# Engineering a nanobody against sporulation protein YabP

The target was YabP from Oscillospiraceae, possibly a single domain of it: MNENNIQTKPHNVIIDNRRKMELTGVRDVSGFDEQTVSLITEMGGLVIKGTGLHITRLSLDTGDVTVEGNVNAMQYTTAGTPSKGIVSKLFR

The binder was a nanobody that began as: DVQLQASGGGSVQAGGSLRLSCVASQNLLNFPRMGWYRQVPGSQRERVALIVGDVIAYAGSVEGRFTISRDNAKNSIYLQMNNLKPEDSAVYYCRAGGDDAYWGQGTQVTVSS

A model of the two together, with the target as the first chain:
């Protein structure tokens, strides 16, 4: 199991006019629809809430993700913790 | 419930091509993410090519050489692998689904120099 969170993939988020988010250090896209984008990042789980959300760019090497739409909120979670089962039920 | 059947692996000399196929037991439109991963014994499984919603992404080591595609009528995804290198040798796995990911059984690709 390789845990390279600190050494290779910094996590940054840039929000342009609440219409575009550019994120780095994203490990996985765990789920999405037009109101919610759920990500696993180097710094934990991240839920983005809004309207008309969609992913427009994804880079596997750097973990770069671009989300476009109207961004209302973002919240880090304790993704990858024992609460995984509860979160899975809510978002599935 | 959901079954993925991967095929198309084999042995090829460097510079050659192979086409992998993965057939799903249900409609691919039900899956927010699908794609191909690969694993060399003793290493972690790595992402090779993904379809996430309407976006396609490749690992940098295969970009320009591999092409992922989807045929919704056949419930299939494909990986066209061109200009193969010995370092592409691995077991290739297809994956579909979100939090409840489903995996194919894998297909061996061996590239000799």

Residues are numbered sequentially along each chain, not by an antibody convention. All structures and binding outcomes were computed rather than measured in the laboratory.

The site comprised two largely β-strand stretches of the target, Val26 to Phe32 and Ile55 to Gly63. In the binder's CDR1, Pro32 lay against target Phe32, and Arg33 reached target Asp28, Val29 and Ser30. In CDR2, Leu50, Val52 and Ala57 covered the target's hydrophobic Phe32, Leu58 and Leu60, while Val55 rested on target Ile55, Thr56 and Arg57. Framework residues Arg47 and Gly60 formed hydrogen bonds with target Arg27 and Asp61, respectively.

Each mutant was compared with its parent, the best design up to that point.

## 1. R33N

R33N was predicted to strengthen binding, and the mutant became the parent. The binder's arginine had formed a salt bridge with target Asp28 and lain against Val29 and Ser30. Asparagine gave up these contacts but kept the hydrogen bond to the Val29 backbone. Elsewhere, binder Pro32 gained contact with target Gly31, and binder Arg47 and Asp99 gained hydrogen bonds to the target's Leu60 backbone and Ser30, respectively. The shorter side chain may have let the surfaces settle closer.

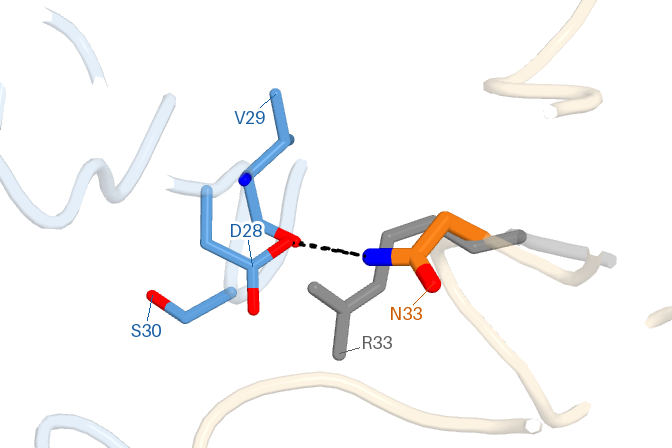
R33N beside target Asp28, Val29 and Ser30, with the old side chain gray, the new one orange and target residues blue. Dashes in these pictures mark polar contacts in a single prediction; the text goes by what most predictions agree on, which may be fewer bonds.

## 2. G53T

With G53T, predicted affinity decreased sharply. This CDR2 glycine had only grazed target Phe32, and the mutant could not be placed reliably on the target, leaving no contacts to explain the loss. The parent was retained.

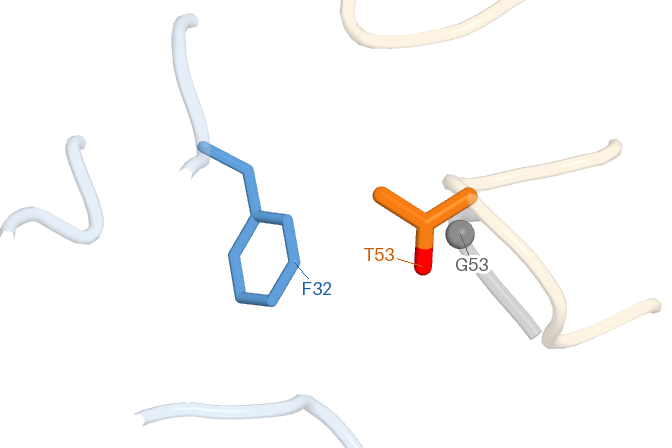
G53T next to target Phe32.

## 3. V52M and G53V

The V52M, G53V mutant scored far below the parent. Binder Val52 had nestled among target Val29, Phe32 and Leu58, with binder Gly53 at the edge of that patch. No dependable model of the new complex emerged. Crowding by the larger side chains was possible, but neither substitution could be blamed alone.

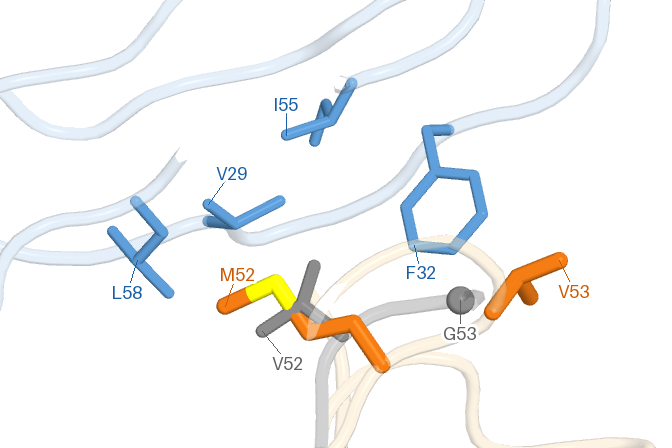
V52M and G53V laid onto the parent's pose, near target Val29, Phe32, Ile55 and Leu58.

## 4. P32F, Y58F and G97I

Together, P32F, Y58F and G97I were expected to enhance affinity, and all were carried forward. Binder Pro32 had covered target Ser30, Gly31 and Phe32, and phenylalanine extended this to Val29. Since glycine has no side chain, the strand around target Gly31 plausibly offered a flat seat for a ring.

In CDR3, Ile97 lightly touched target Asp28 to Ser30, where glycine had made no lasting contact. Binder residue 58 brushed target Leu60 both before and after. The gain, attributable to no single substitution, came although binder Val52 lost its packing with target Phe32 and binder Asp99 its bond to target Ser30.

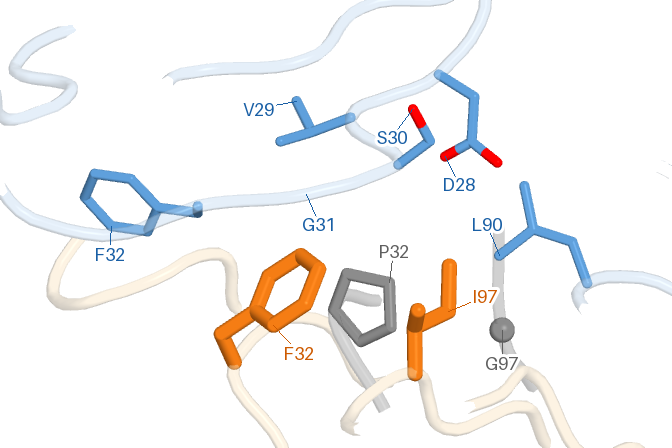
P32F and G97I along target Asp28 to Phe32.

## 5. F32W

F32W gave a poorer predicted binder. Tryptophan covered the same target stretch as phenylalanine, Val29 to Phe32, but the binder shifted. Its Asn33 lost hydrogen bonds to target Asp28 and the Val29 backbone, while its Arg47 exchanged packing against target Arg27 for a salt bridge with Asp28. The larger ring apparently displaced its polar neighbour.

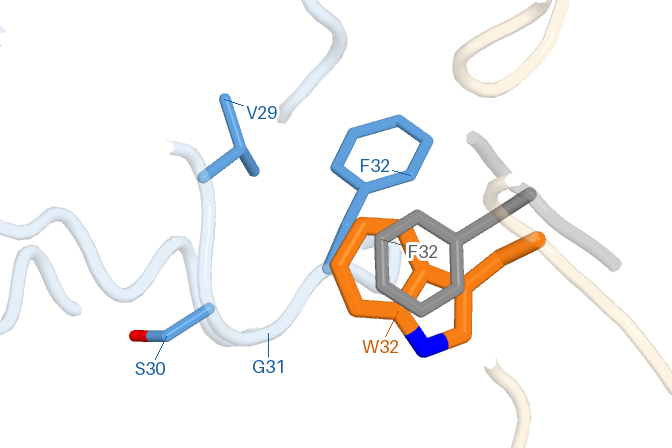
F32W against target Val29, Ser30, Gly31 and Phe32.

## 6. I97R and D100G

With I97R and D100G, predicted affinity increased, giving a new parent. Where binder Ile97 had only skimmed the strand, arginine lay against target Ser30 and hydrogen-bonded to its backbone. Binder residue 100 had no persistent contact in either form. The new bond was a likely contributor, though both substitutions also made CDR3 more positive, which may have suited target Asp28.

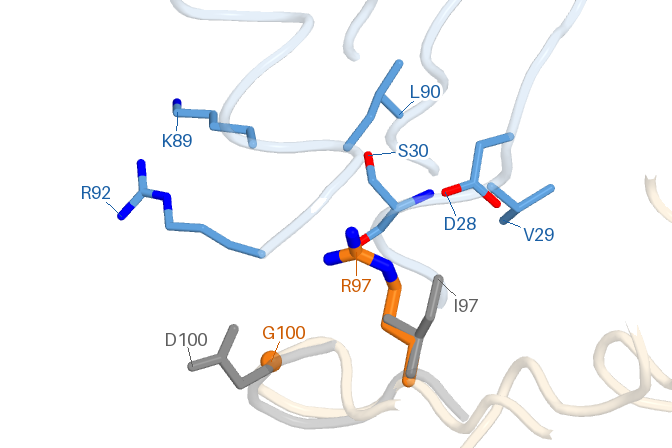
I97R and D100G, with target Asp28 to Ser30, Lys89, Leu90 and Arg92.

## 7. F32L and R95P

F32L with R95P was predicted to weaken binding greatly. Leucine kept only a glancing contact with target Phe32, and proline removed the salt bridge between binder Arg95 and target Asp28. The binder moved, and its Asn33, Arg47 and Arg97 each lost a hydrogen bond. New CDR2 packing and a salt bridge from binder Arg47 to target Asp28 did not compensate. Proline may also have distorted the base of CDR3.

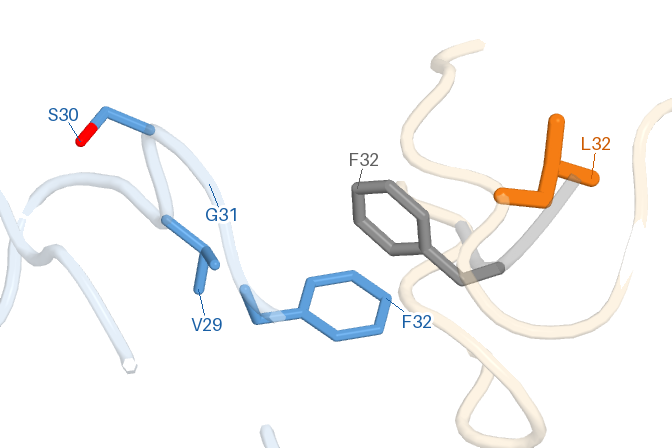
F32L beside target Val29 to Phe32.

## 8. F32V and N33V

The mutant carrying F32V and N33V scored below the parent. Binder Val32 reached only target Phe32. Binder Val33 touched target Val29, but its nonpolar side chain could not replace asparagine's hydrogen bonds to Asp28 and the Val29 backbone. Binder Arg97 also lost its bond to target Ser30. Reduced coverage and lost polar contacts probably both contributed.

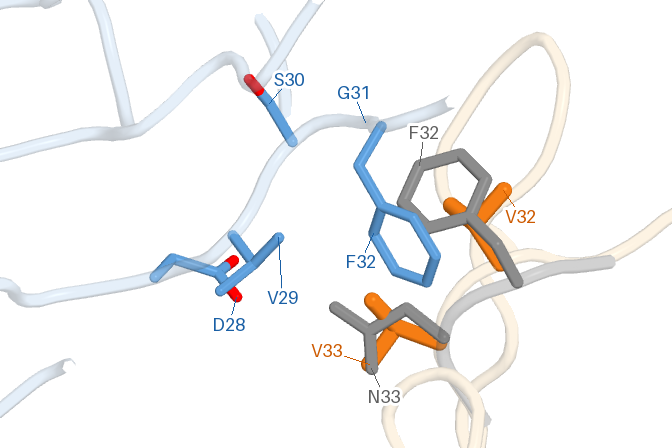
F32V and N33V facing target Asp28 to Phe32.

## 9. F32S, R95H and A101N

F32S, R95H and A101N were expected to reduce affinity substantially. Serine hydrogen-bonded to the backbone of target Ser30 but surrendered the ring's broad packing. Histidine, shorter than arginine and mostly uncharged, did not maintain the salt bridge to target Asp28, and binder residue 101 stayed out of steady contact. The binder shifted, shedding hydrogen bonds from its Asn33, Arg47 and Arg97, as in mutant 7.

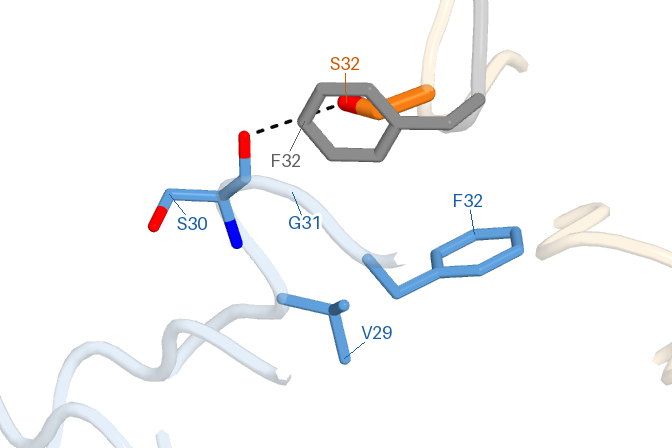
F32S near target Val29 to Phe32, with the parent laid onto the new pose.

## 10. N33Y and R95K

After N33Y and R95K, predicted affinity decreased. Both new residues still engaged target Asp28, tyrosine through a hydrogen bond and lysine through a salt bridge. Tyrosine, however, leaned on target Asp28 and Val29 without bonding to the Val29 backbone. Binder Phe32 lost its packing with target Val29, and binder Arg47 lost its bond to target Leu60 while gaining a salt bridge to Asp28. Engaging that aspartate thus seemed insufficient without the surrounding fit.

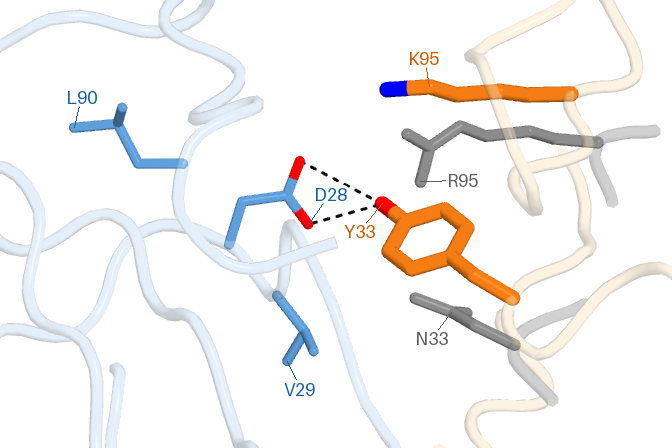
N33Y and R95K with target Asp28, Val29 and Leu90.

## 11. F32W, R95Y and R97S

Combining F32W, R95Y and R97S produced a much poorer predicted binder. Tryptophan again covered the strand, and binder Asn33 again lost its hydrogen bonds. In addition, neither Tyr95 nor Ser97 of the binder held on to the target, whereas the arginines had bound target Asp28 and Ser30. Losing these CDR3 contacts may explain why the drop was larger than for F32W alone.

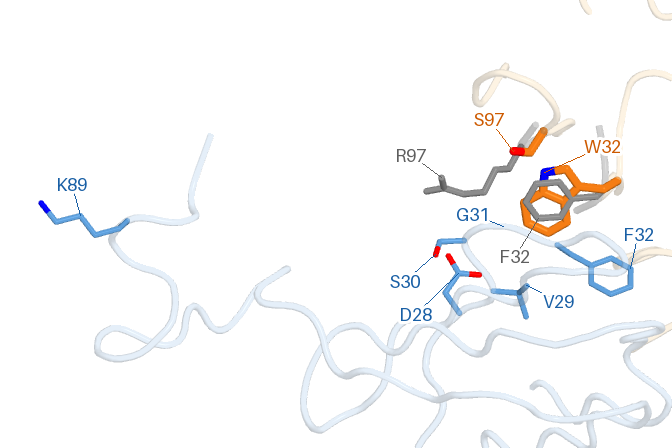
F32W and R97S near target Asp28 to Phe32 and Lys89.

## 12. V55W, F58V and A101G

The V55W, F58V, A101G mutant scored far below the parent. Of the original residues, only binder Val55 had made substantial contact, against target Ile55, Thr56 and Arg57. Tryptophan may have been too large there, but the mutant's placement was uncertain and the other substitutions could have affected the nanobody's own structure.

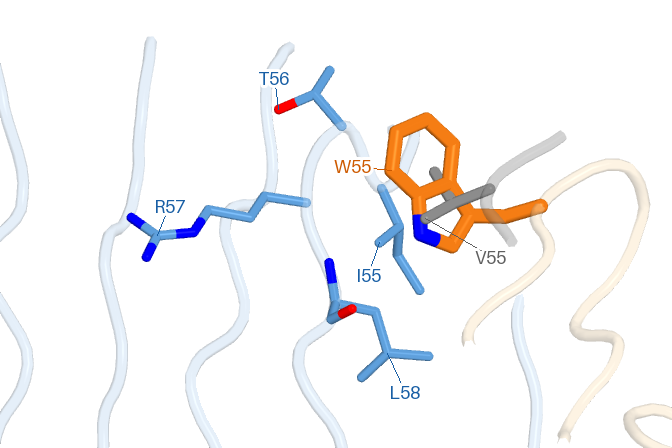
V55W beside target Ile55 to Leu58.

## 13. F32Y, A57Q and R95H

F32Y, A57Q and R95H were predicted to weaken binding severely. They altered the binder's ring over target Val29 to Phe32, its small alanine against target Leu58 and Leu60, and its salt bridge to target Asp28. A longer, polar glutamine might fit poorly against leucines, but without a trustworthy model of the complex the cause remained open.

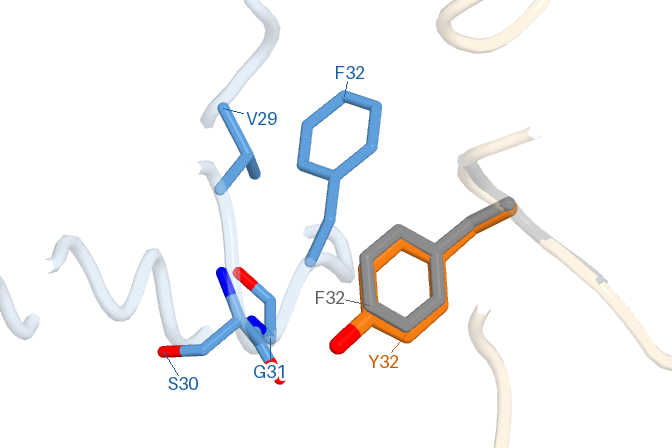
F32Y laid onto the parent's pose, over target Val29 to Phe32.

## 14. M34L and G53T

M34L with G53T yielded a better predicted binder, which became the parent. Binder Thr53 packed against target Phe32, which glycine had scarcely reached, while binder residue 34 had no stable target contact before or after.

G53T alone had sharply lowered predicted affinity in mutant 2, so its effect depended on context. Either Leu34 or the substitutions accepted in between, such as P32F, may have helped accommodate the threonine.

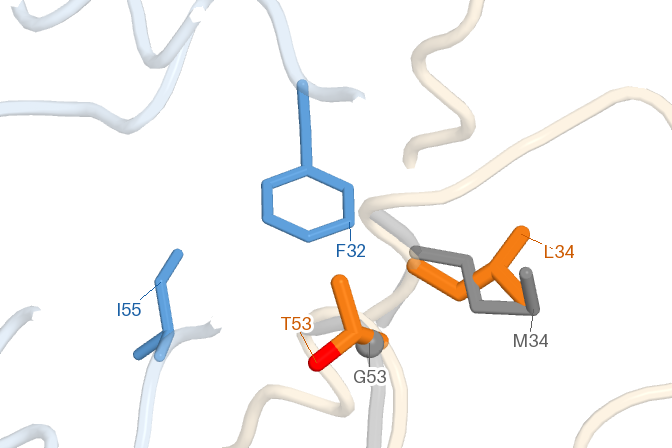
G53T and M34L with target Phe32 and Ile55.

## 15. L50Y

L50Y was expected to reduce affinity markedly. Binder Leu50 had rested on target Leu60, and tyrosine reached Leu58 as well. However, binder Arg47 and Arg97 lost their hydrogen bonds to the backbones of target Val26 and Ser30, respectively. The extra bulk may have added local packing at the expense of fit elsewhere.

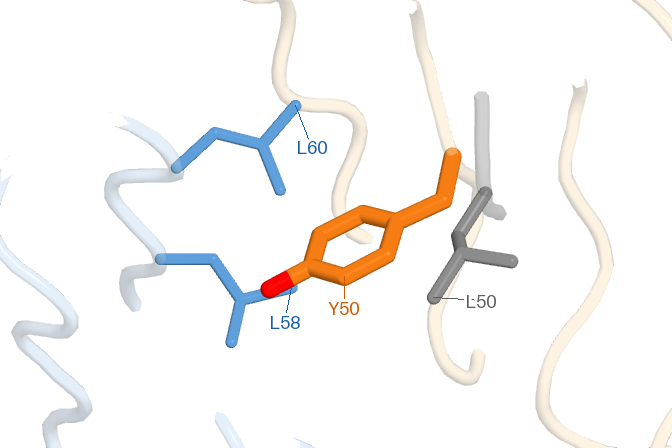
L50Y against target Leu58 and Leu60.

## 16. N33E and R97K

With N33E and R97K, predicted affinity decreased steeply. In this parent, binder Asn33 and Arg97 both bonded to the target backbone and both engaged target Asp28, the arginine by a salt bridge. The mutant had no well-defined binding position. Repulsion between the new glutamate and target Asp28 was a reasonable suspicion, although the lysine's effect could not be separated.

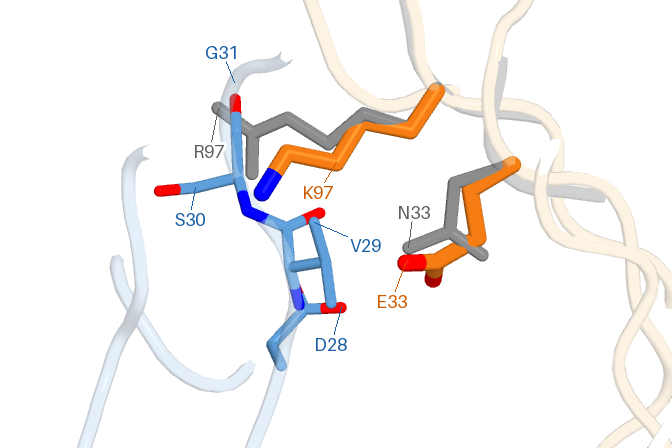
R97K and N33E laid onto the parent's pose, near target Asp28 to Gly31.

## 17. F32L and R95K

The F32L, R95K mutant scored far below the parent. Leucine retained contact with target Gly31 and Phe32 but not Val29 or Ser30, while lysine preserved the salt bridge to target Asp28. Binder Arg47 lost its bond to target Val26 and its packing with Arg27, and binder Val55 lost its packing with target Arg57. Removal of the ring was a plausible cause, though lysine may also have been an imperfect replacement for arginine.

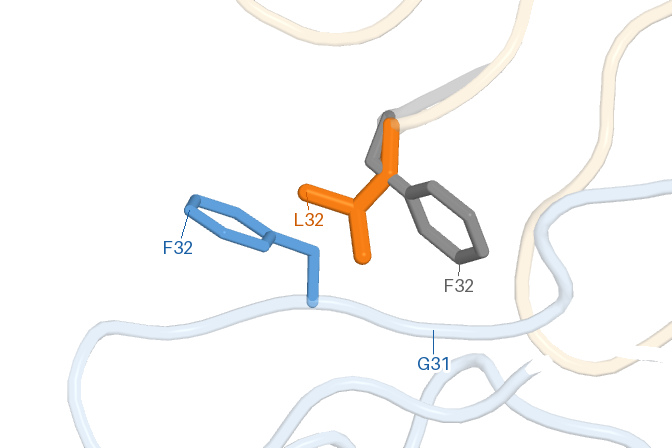
F32L near target Gly31 and Phe32, with the parent laid onto the new pose.

## The resulting design

The best design was mutant 14: DVQLQASGGGSVQAGGSLRLSCVASQNLLNFFNLGWYRQVPGSQRERVALIVTDVIAFAGSVEGRFTISRDNAKNSIYLQMNNLKPEDSAVYYCRARGDGAYWGQGTQVTVSS

It carried P32F, R33N, M34L, G53T, Y58F, G97R and D100G. It was a far better predicted binder than the starting nanobody, and its interface was modelled with confidence.

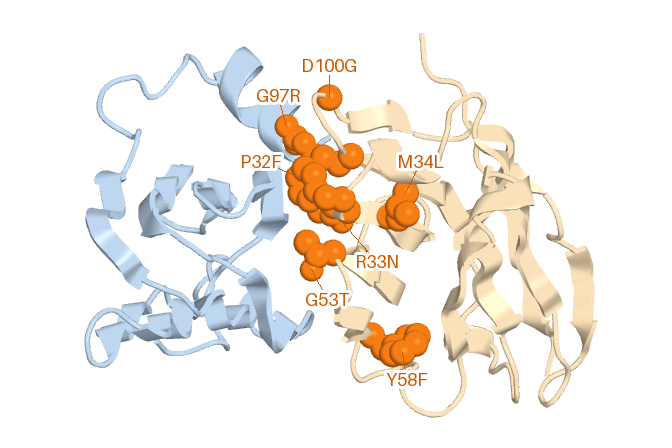
The final complex, with the target pale blue, the binder pale orange and side chains that differ from the start as orange spheres.

## What YabP wants from a binder

Along target Asp28 to Phe32, the predictions favored broad packing combined with hydrogen bonds to the backbone. Phenylalanine at binder position 32 covered the strand, compact asparagine at 33 bonded to target Asp28 and Val29, and arginines at 95 and 97 paired with Asp28, the latter also holding the backbone of target Ser30.

Over the hydrophobic patch and the second strand, the favored design used modest side chains: binder Leu50, Val52, Val55 and Ala57, with Thr53 favored only in the later background that included Leu34. Framework Arg47 and Gly60 supplied further hydrogen bonds but were never varied.

The predictions disfavored tryptophan at binder position 32 and tyrosine at 50, each tested alone. Less directly, combined substitutions argued against smaller residues at 32, nonpolar, bulky or acidic residues at 33, larger residues at 52, 55 or 57, and replacement of either CDR3 arginine. Added contact was generally not favored when it cost hydrogen bonds to the target's backbone.